An aspartate in a helical stretch places a negative charge close to a hydrophobic patch of leucine and valine. This is the binding site on our target, the glutaredoxin-like domain (DUF836) from Moraxella cuniculi, and the binder is a 113-residue nanobody. None of the binders here has been made or assayed, and their structures and binding effects are all predictions.

Target sequence: MSTILSPSTRLILAQLNTNKHLLSHAHPDGTQIIAEILACFTTTHAAKTWYLLGTDGCHLCQIATQTVNQALSIITNPPTLATLDLSDSSDLLLVDMLGSSIPILIANNRLLCYPFGLMDITQIINP

Starting nanobody: DVQLVESGGGLVQPGGSLRLSCAASESSFRLTTQAWYRQGPGEQRELVAVIKKDGGANYADSVKGRFTISRDNAKNMVYLLMSNLRPEDTAVYYCNRLFGEPWGQGTQVTVSS

Co-folded model of the target and the binder:
Amino acid sequence: MSTILSPSTRLILAQLNTNKHLLSHAHPDGTQIIAEILACFTTTHAAKTWYLLGTDGCHLCQIATQTVNQALSIITNPPTLATLDLSDSSDLLLVDMLGSSIPILIANNRLLCYPFGLMDITQIINP
Amino acid sequence: DVQLVESGGGLVQPGGSLRLSCAASESSFRLTTQAWYRQGPGEQRELVAVIKKDGGANYADSVKGRFTISRDNAKNMVYLLMSNLRPEDTAVYYCNRLFGEPWGQGTQVTVSS
């Protein structure tokens, strides 16, 4: 039984397999959902940090990292991009729920499931 | 083709112990995160434990402190030592690489008095 992910967060995350865009736009519970996800990892909560959630041996995760870095390279004072390995989650329910959706970009209280491109990332920066 | 052979299941009383084994035929075993999953009667398959190639392990809350995952890279083996077993641990247990396919036949664990 997960003690980090609230019941409401679990219900919303369970929908990602059938609605991968559910959290790609502003969502009333988005801040809470992302905070609960990040609490499963050893992270520093430095200001303006984006997270790319993936795993070792994930070819799409390498492509996604390159795409995000390209988008950030043209921005003045860009956020830091940090990577998280989903298998490092302290809550294995999270691993189960998100495993089919990686790579996932966590940015600006949004959660973008791959595939995403430069235009999708630009919309997060300049909505 | 990848072949996964789970073994070591059986009938055990509550509080008992079992050690499950997983033999993998693929030499890339040493390069991947390995996992045990289980599926109880009428339930969806759930992730129980993971072990990274360097030996770092993590567990579902329901089994923390009772189950231990380990690996032997030289033999392409993964193990699950289950202690203090409870009736709710009754399930078919499967091994695989994390997020892997296909599945083996699994090994049945039944915890009952």
């Amino acid at each position: 039984m997960s003690t980090i992910l609230s019941p409401s967060t679990r219900l919303i995350l369970a929908q990602l397999n059938t609605n991968k865009h559910l959290l790609s736009h502003a969502h009333p519970d988005g801040t809470q959902i992302i905070a609960e996800i990040l609490a499963c990892f050893t992270t520093t909560h430095a200001a303006k940090t984006w997270y790319l959630l993936g795993t070792d041996g994930c070819h799409l995760c390498q492509i996604a990292t390159q795409t995000v870095n390209q988008a950030l390279s043209i921005i003045t004072n860009p956020p830091t991009l940090a990577t998280l390995d989903l298998s490092d989650s302290s809550d294995l329910l999270l691993v189960d729920m998100l495993g089919s959706s990686i790579p996932i970009l966590i940015a600006n209280n949004r959660l973008l499931c791959y595939p995403f491109g430069l235009m999708d990332i630009t919309q997060i920066i300049n909505p | 083709d990848v072949q996964l052979v789970e073994s070591g299941g059986g009938l055990v009383q509550p509080g008992g112990s079992l050690r499950l084994s997983c033999a993998a035929s693929e030499s890339s075993f040493r390069l991947t995160t390995q996992a045990w999953y289980r599926q109880g009667p009428g339930e969806q398959r759930e992730l129980v434990a993971v072990i990274k190639k360097d030996g770092g392990a993590n567990y579902a809350d329901s089994v923390k402190g009772r189950f231990t995952i380990s690996r032997d890279n030289a033999k392409n083996m993964v193990y699950l030592l289950m202690s203090n077993l409870r009736p709710e641990d009754t399930a078919v247990y499967y091994c695989n690489r994390l997020f892997g396919e296909p599945w083996g036949q699994g090994t049945q664990v039944t915890v009952s008095s």

Numbering runs sequentially along each chain, without an antibody scheme, and residues belong to the binder unless assigned to the target. At the start, CDR2 meets the target between D85 and L92, while CDR3 rests on target S87, V95 and G99. Framework L47 lies against target L92 and V95, its backbone hydrogen-bonded to target D96. Each variant is built on the best design so far, called the parent, and its mutations are kept only if it does better.

## Variant 1: N58->H

N58, in CDR2, hydrogen-bonds to the backbone of target S89. With histidine there, the variant is predicted to roughly match the parent. H58 leans on target D88 instead, and this packing may offset the lost hydrogen bond. The parent stays.

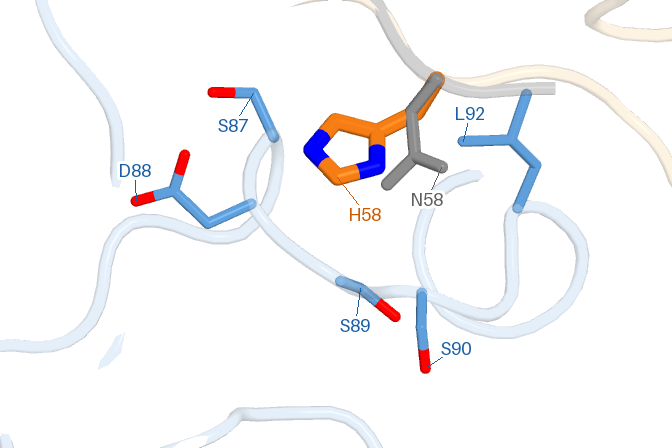
N58->H, with the old side chain in gray, the new one in orange, and target S87, D88, S89, S90 and L92 in blue. The close-ups each come from a single predicted structure, whose polar contacts are dashed; the description keeps to bonds found in a majority of the models.

## Variant 2: S28->I + N58->H

The same histidine is paired with a mutation at S28, a CDR1 residue with no lasting target contact. Predicted binding holds steady, and neither mutation is kept. I28 finds no partner either, while H58 now touches target S89 and L92, and K52 gains a hydrogen bond to target S87. The rearrangement seems to be an even trade.

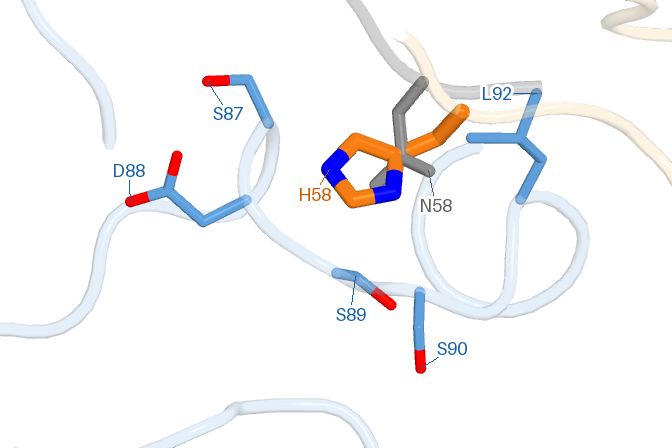
N58->H beside target S87, D88, S89, S90 and L92.

## Variant 3: K52->E

K52, in CDR2, forms salt bridges with target D85 and D88. Reversing its charge is expected to hurt binding severely. The variant has no reliable docked position, probably because glutamate turns attraction to these aspartates into repulsion.

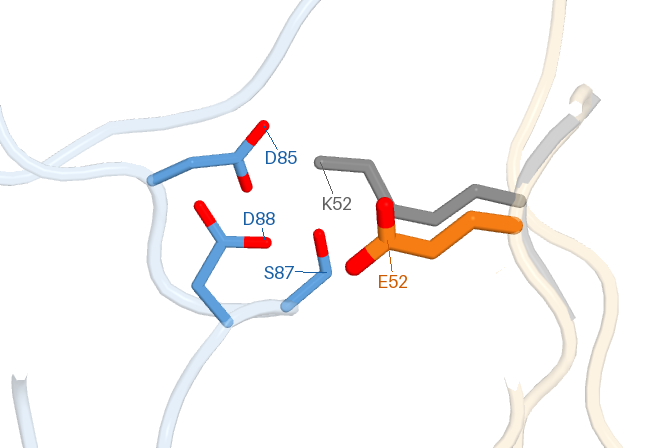
K52->E near target D85, S87 and D88.

## Variant 4: K52->T + L98->I

Threonine replaces the salt-bridging lysine, and isoleucine replaces CDR3's L98, which rests on target S87 and V95. The pair is computed to underperform the parent by a wide margin, with no convincing bound arrangement. A short, neutral threonine cannot form salt bridges, but this variant does not separate that loss from the effect of isoleucine.

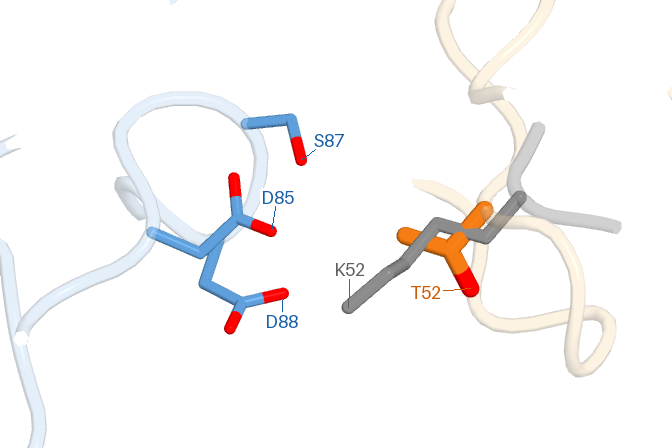
K52->T with target D85, S87 and D88.

## Variant 5: L98->S + F99->I

These CDR3 neighbors both cover target V95, with L98 also reaching target S87 and F99 target G99. Modelled binding deteriorates sharply, and the nanobody's placement becomes uncertain. Both side chains shrink and one turns polar, so lost hydrophobic packing is plausible, though either mutation could be responsible.

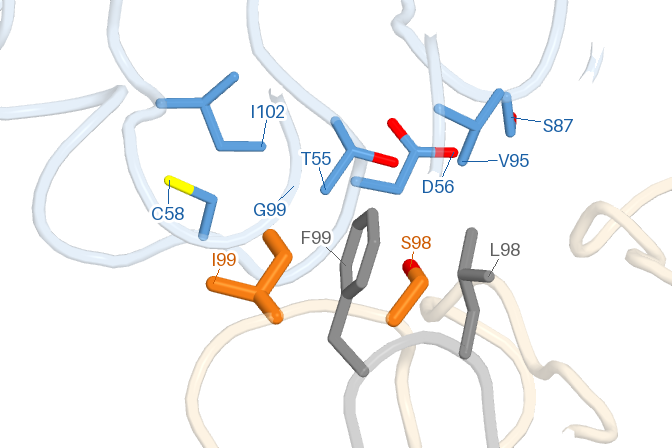
L98->S + F99->I among target residues including S87, V95, G99 and I102.

## Variant 6: L98->K

Here only the leucine over target S87 and V95 changes. Lysine is predicted to hurt binding badly. No dependable complex emerges, perhaps because a charged group is costly to bury beside a valine.

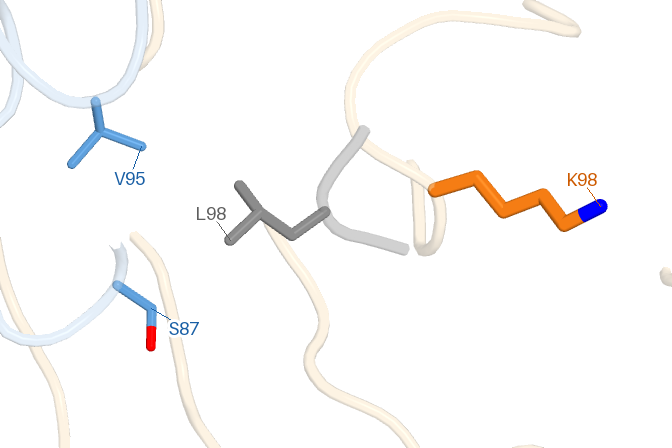
L98->K, with the variant overlaid on the parent's pose, near target S87 and V95.

## Variant 7: L31->Y + F99->T

L31, in CDR1, has no stable partner, while F99 lies on target V95 and G99. The variant is predicted to far outperform the parent, and both mutations are carried forward.

Y31 makes a backbone-to-backbone hydrogen bond with target G57, and T99 meets target I102. Nearby, T32 settles against target G57, and T33 touches and hydrogen-bonds to target T55, while L98 leaves target S87. A smaller residue at 99 may let CDR1 approach this target loop, although the two mutations are not tested apart here.

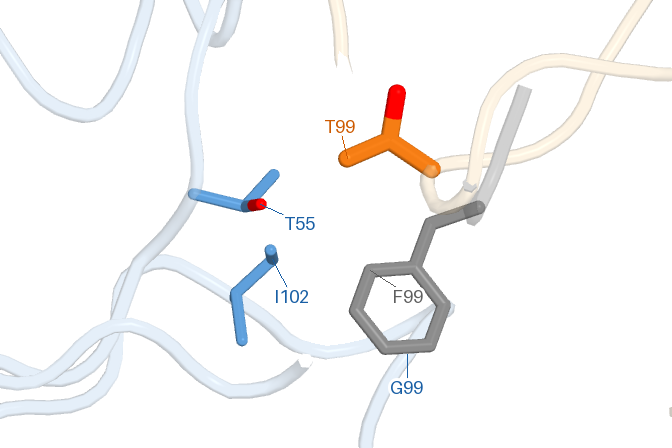
F99->T, with the old binder overlaid on the new pose, near target T55, G99 and I102.

## Variant 8: K52->H

In the new parent, K52 lies against target D88 and forms a salt bridge with it. With histidine, computed binding deteriorates greatly, and no clear binding mode remains. Histidine is shorter and mostly uncharged at neutral pH, so it probably cannot sustain the ion pair.

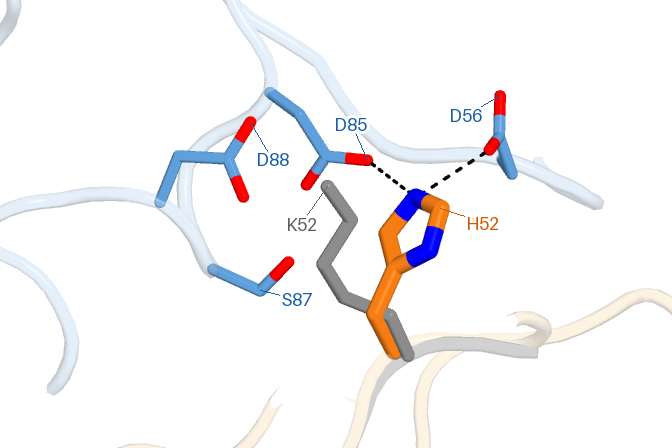
K52->H near target D56, D85, S87 and D88.

## Variant 9: N58->F

N58 now hydrogen-bonds to the backbone of target S87. Phenylalanine is expected to hurt binding heavily, leaving the complex poorly defined. Unlike the histidine tolerated earlier, this ring cannot make ordinary hydrogen bonds, which suggests that the position needs some polarity.

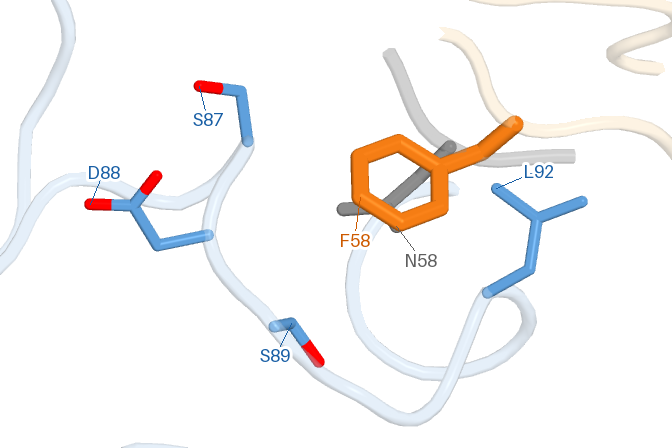
N58->F beside target S87, D88, S89 and L92.

## Variant 10: K52->Y + L98->I

K52 pairs with target D88, and L98 now sits among target T55, L86 and V95. In prediction, the double mutant greatly underperforms the parent and cannot be placed with confidence. Loss of the positive charge is again a likely cause, but the isoleucine's share is unresolved.

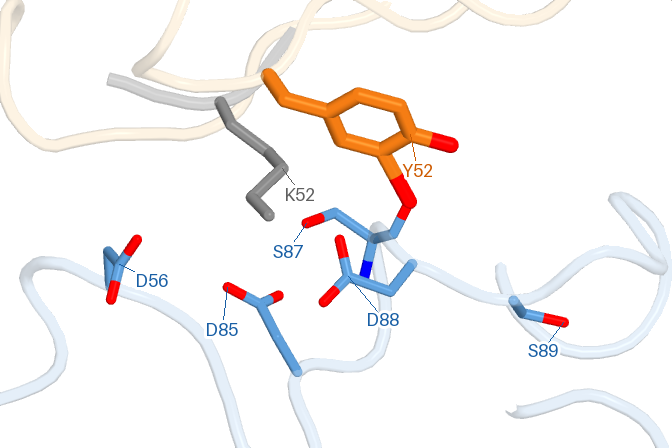
K52->Y with target D56, D85, S87, D88 and S89.

## Variant 11: L98->I

The leucine against target T55, L86 and V95 becomes isoleucine, this time alone. Predicted binding improves, and the variant becomes the parent. I98 keeps the same partners, while the backbone of K53 gains a hydrogen bond to target D56. Branching closer to the main chain may fit this patch more snugly. The result also points to the K52 mutations as the trouble in variants 4 and 10.

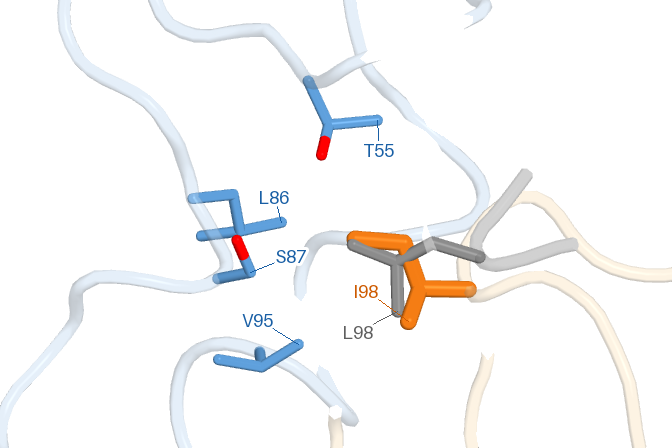
L98->I against target T55, L86, S87 and V95.

## Variant 12: Q34->R + V50->L

Q34, in CDR1, makes no persistent contact, and V50, in CDR2, touches target S87. Together the mutations are predicted to help binding, and both enter the parent.

L50 reaches target L92 and V95. T33 gives up target T55 and a backbone hydrogen bond with target D56, and instead packs and hydrogen-bonds against target S87, which K52 now touches too. Better coverage of the hydrophobic patch is a reasonable explanation, but R34, though still without a partner, could act indirectly.

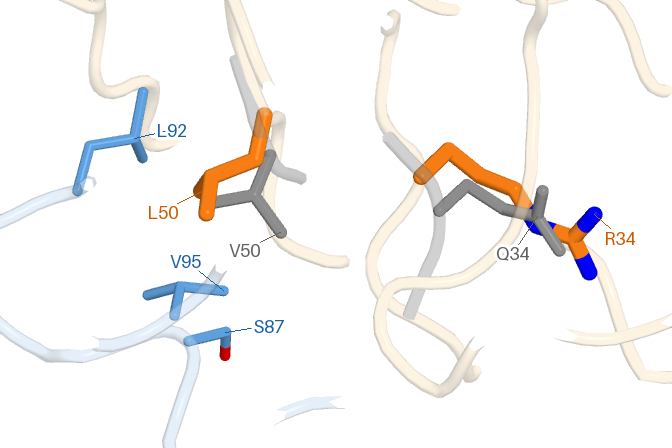
Q34->R + V50->L with target S87, L92 and V95.

## Variant 13: Y31->N + T32->P

By now Y31 only grazes target D56, and T32 brushes target D56 and G57. Modelled binding stays about level, so the parent is retained. N31 has no regular partner, P32 just reaches target D56, and framework D61 parts from target M1. These CDR1 side chains apparently contribute little at this stage.

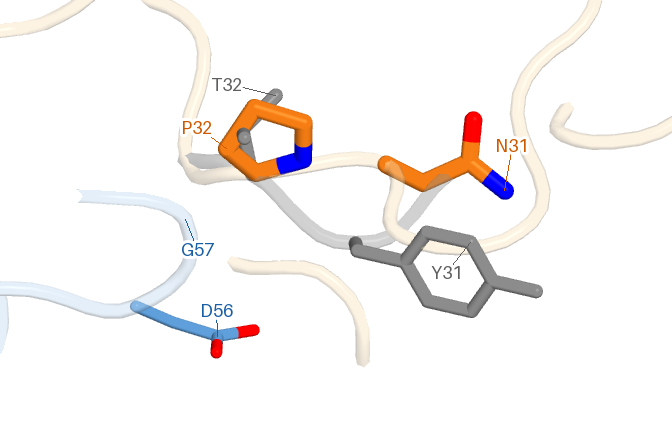
Y31->N + T32->P beside target D56 and G57.

## Variant 14: T99->F

T99, which rests on target I102, returns to its original phenylalanine. The reversion is predicted to hurt binding. The ring spreads across target T55, L86, V95, G99 and I102, and N58 gains a hydrogen bond to the backbone of target S90. However, T33 loses target S87 and L50 loses target V95. A bulky residue can evidently add contacts of its own while disturbing the fit elsewhere, which suggests that F99->T contributes to the gain in variant 7.

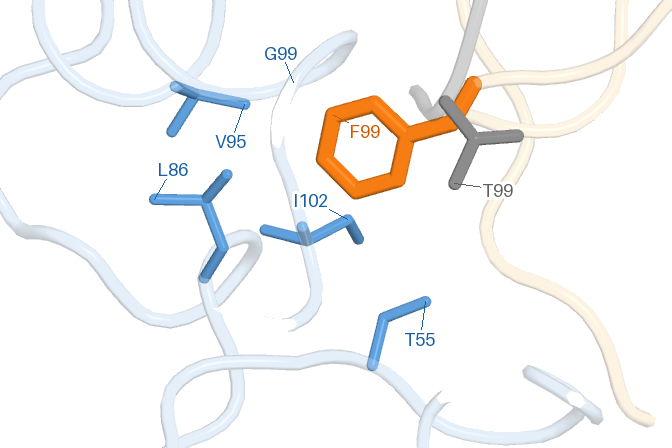
T99->F among target T55, L86, V95, G99 and I102.

## Variant 15: T33->I + L50->Q

T33 touches and hydrogen-bonds to target S87, while L50 covers target L92 and V95. The variant is computed to fall far short of the parent. I33, lacking a hydroxyl, loses hold of the target. Q50 keeps leucine's partners and adds a hydrogen bond to the backbone of target S87. The cost could lie in the missing threonine contact, in a polar amide over hydrophobic residues, or in both.

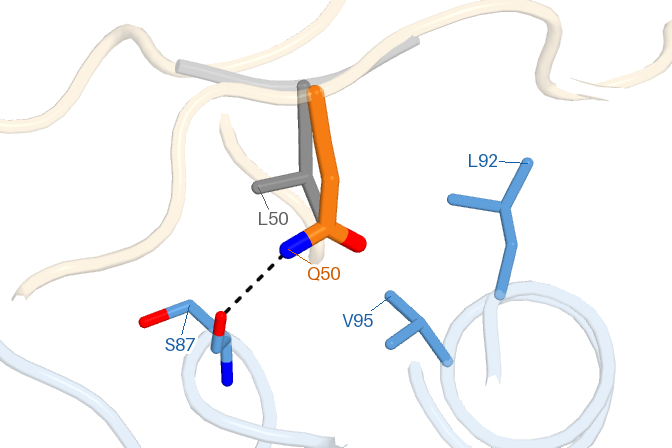
L50->Q against target S87, L92 and V95.

## Variant 16: T33->S + I98->Y

T33, on target S87, loses a methyl group, and I98, among target T55, L86, S87 and V95, becomes aromatic. Predicted binding deteriorates steeply. S33 only skims target S87, but Y98 retains isoleucine's partners and hydrogen-bonds to target T55. L50 also gains target S87, and R97 bonds to the backbone of target D56. The contacts do not readily explain so large a loss, although crowding by tyrosine or looser packing by serine may contribute.

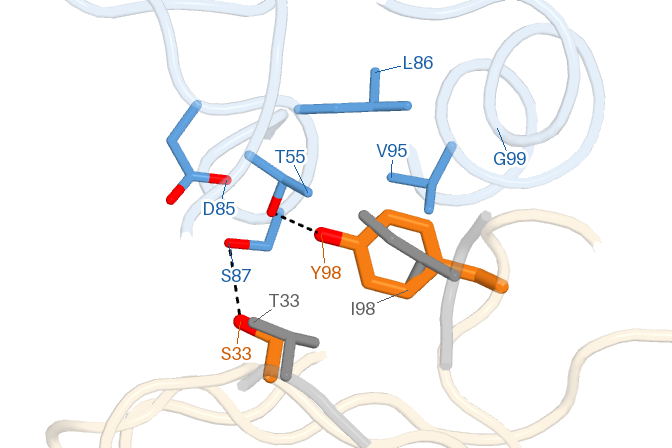
T33->S + I98->Y with target residues including T55, L86, S87 and V95.

## Variant 17: N58->F + T99->S

In this parent, N58 hydrogen-bonds to the backbone of target S89 and touches target L92, while T99 meets target I102. The pair is expected to hurt binding severely. F58 loses the hydrogen bond and scarcely reaches target L92. S99 keeps its partner and bonds to the backbone of target G99, but K52 and I98 slip off target S87, and I98 off target L86 as well. Variant 9 makes phenylalanine the likelier cause, without clearing serine.

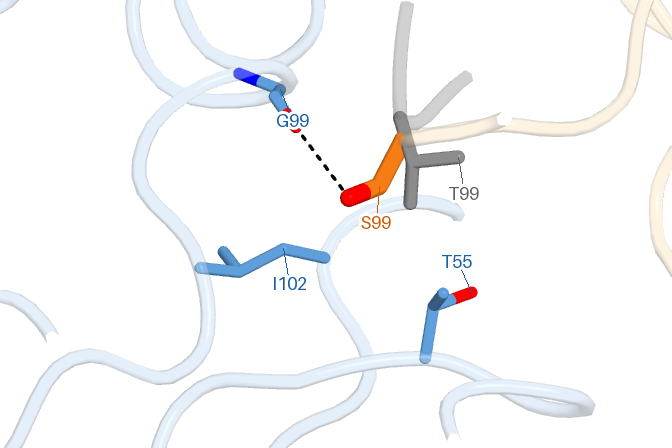
T99->S near target T55, G99 and I102.

## Variant 18: K52->Y

K52, lying along target S87 and salt-bridged to target D88, becomes tyrosine with no other change. The variant is predicted to underperform the parent by a large margin. Y52 stays against target S87 and hydrogen-bonds to its backbone, but the salt bridge disappears. N58 also loses its bond to target S89, and D61 its contact with target M1. A neutral hydrogen bond appears to be no substitute for the charge pair.

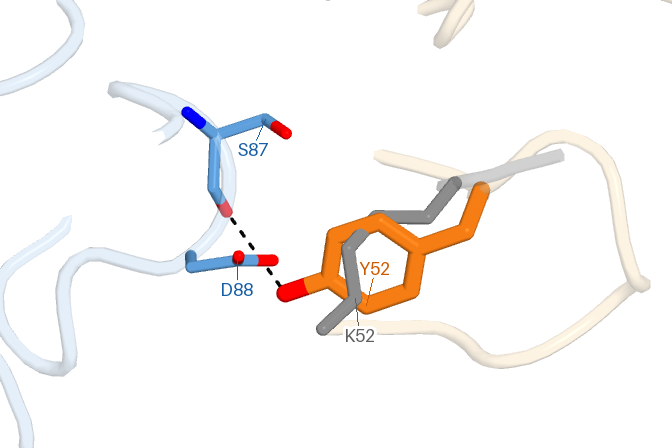
K52->Y beside target S87 and D88.

## What the target asks of a binder

The best design overall is variant 12, which carries L31->Y + Q34->R + V50->L + L98->I + F99->T. Its interface is modelled with confidence, and it is predicted to bind far better than the starting nanobody.

Final nanobody: DVQLVESGGGLVQPGGSLRLSCAASESSFRYTTRAWYRQGPGEQRELVALIKKDGGANYADSVKGRFTISRDNAKNMVYLLMSNLRPEDTAVYYCNRITGEPWGQGTQVTVSS

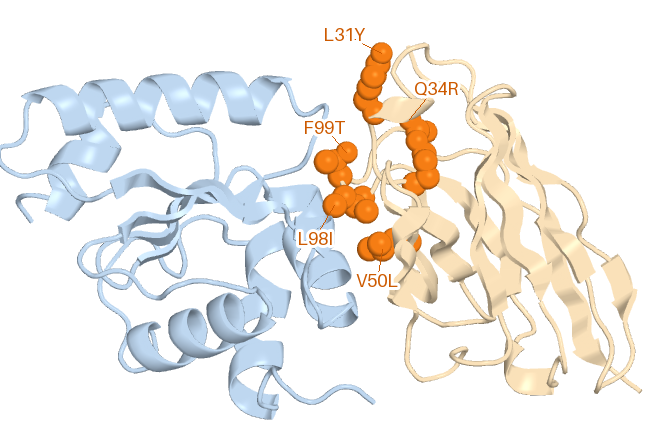
The final complex, with the target in pale blue, the binder in pale orange, and side chains that differ from the start as orange spheres.

Above all, the predictions favor lysine at position 52, opposite target D88, where every acidic, small polar or aromatic replacement tried fares much worse. In the final design, K53 similarly pairs with target D56.

They also favor aliphatic side chains around target V95: L47 and L50 toward target L92, and isoleucine at 98 toward target T55 and L86. At 99, compact threonine against target I102 is preferred to phenylalanine. Small polar residues suit the target's serines, with T33 bonding to target S87 and N58 to the backbone of target S89, although histidine at 58 is tolerated in the starting design. Positions 28, 31 and 32 appear permissive.

The predictions argue against removing the charge at 52, putting lysine at 98, or placing phenylalanine at 58 or 99. Serine or tyrosine at 98, glutamine at 50 and replacements of T33 are also suspect, though seen only in double mutants. At this site, a side chain that preserves its neighbors' fit is favored over one that merely touches more of the target.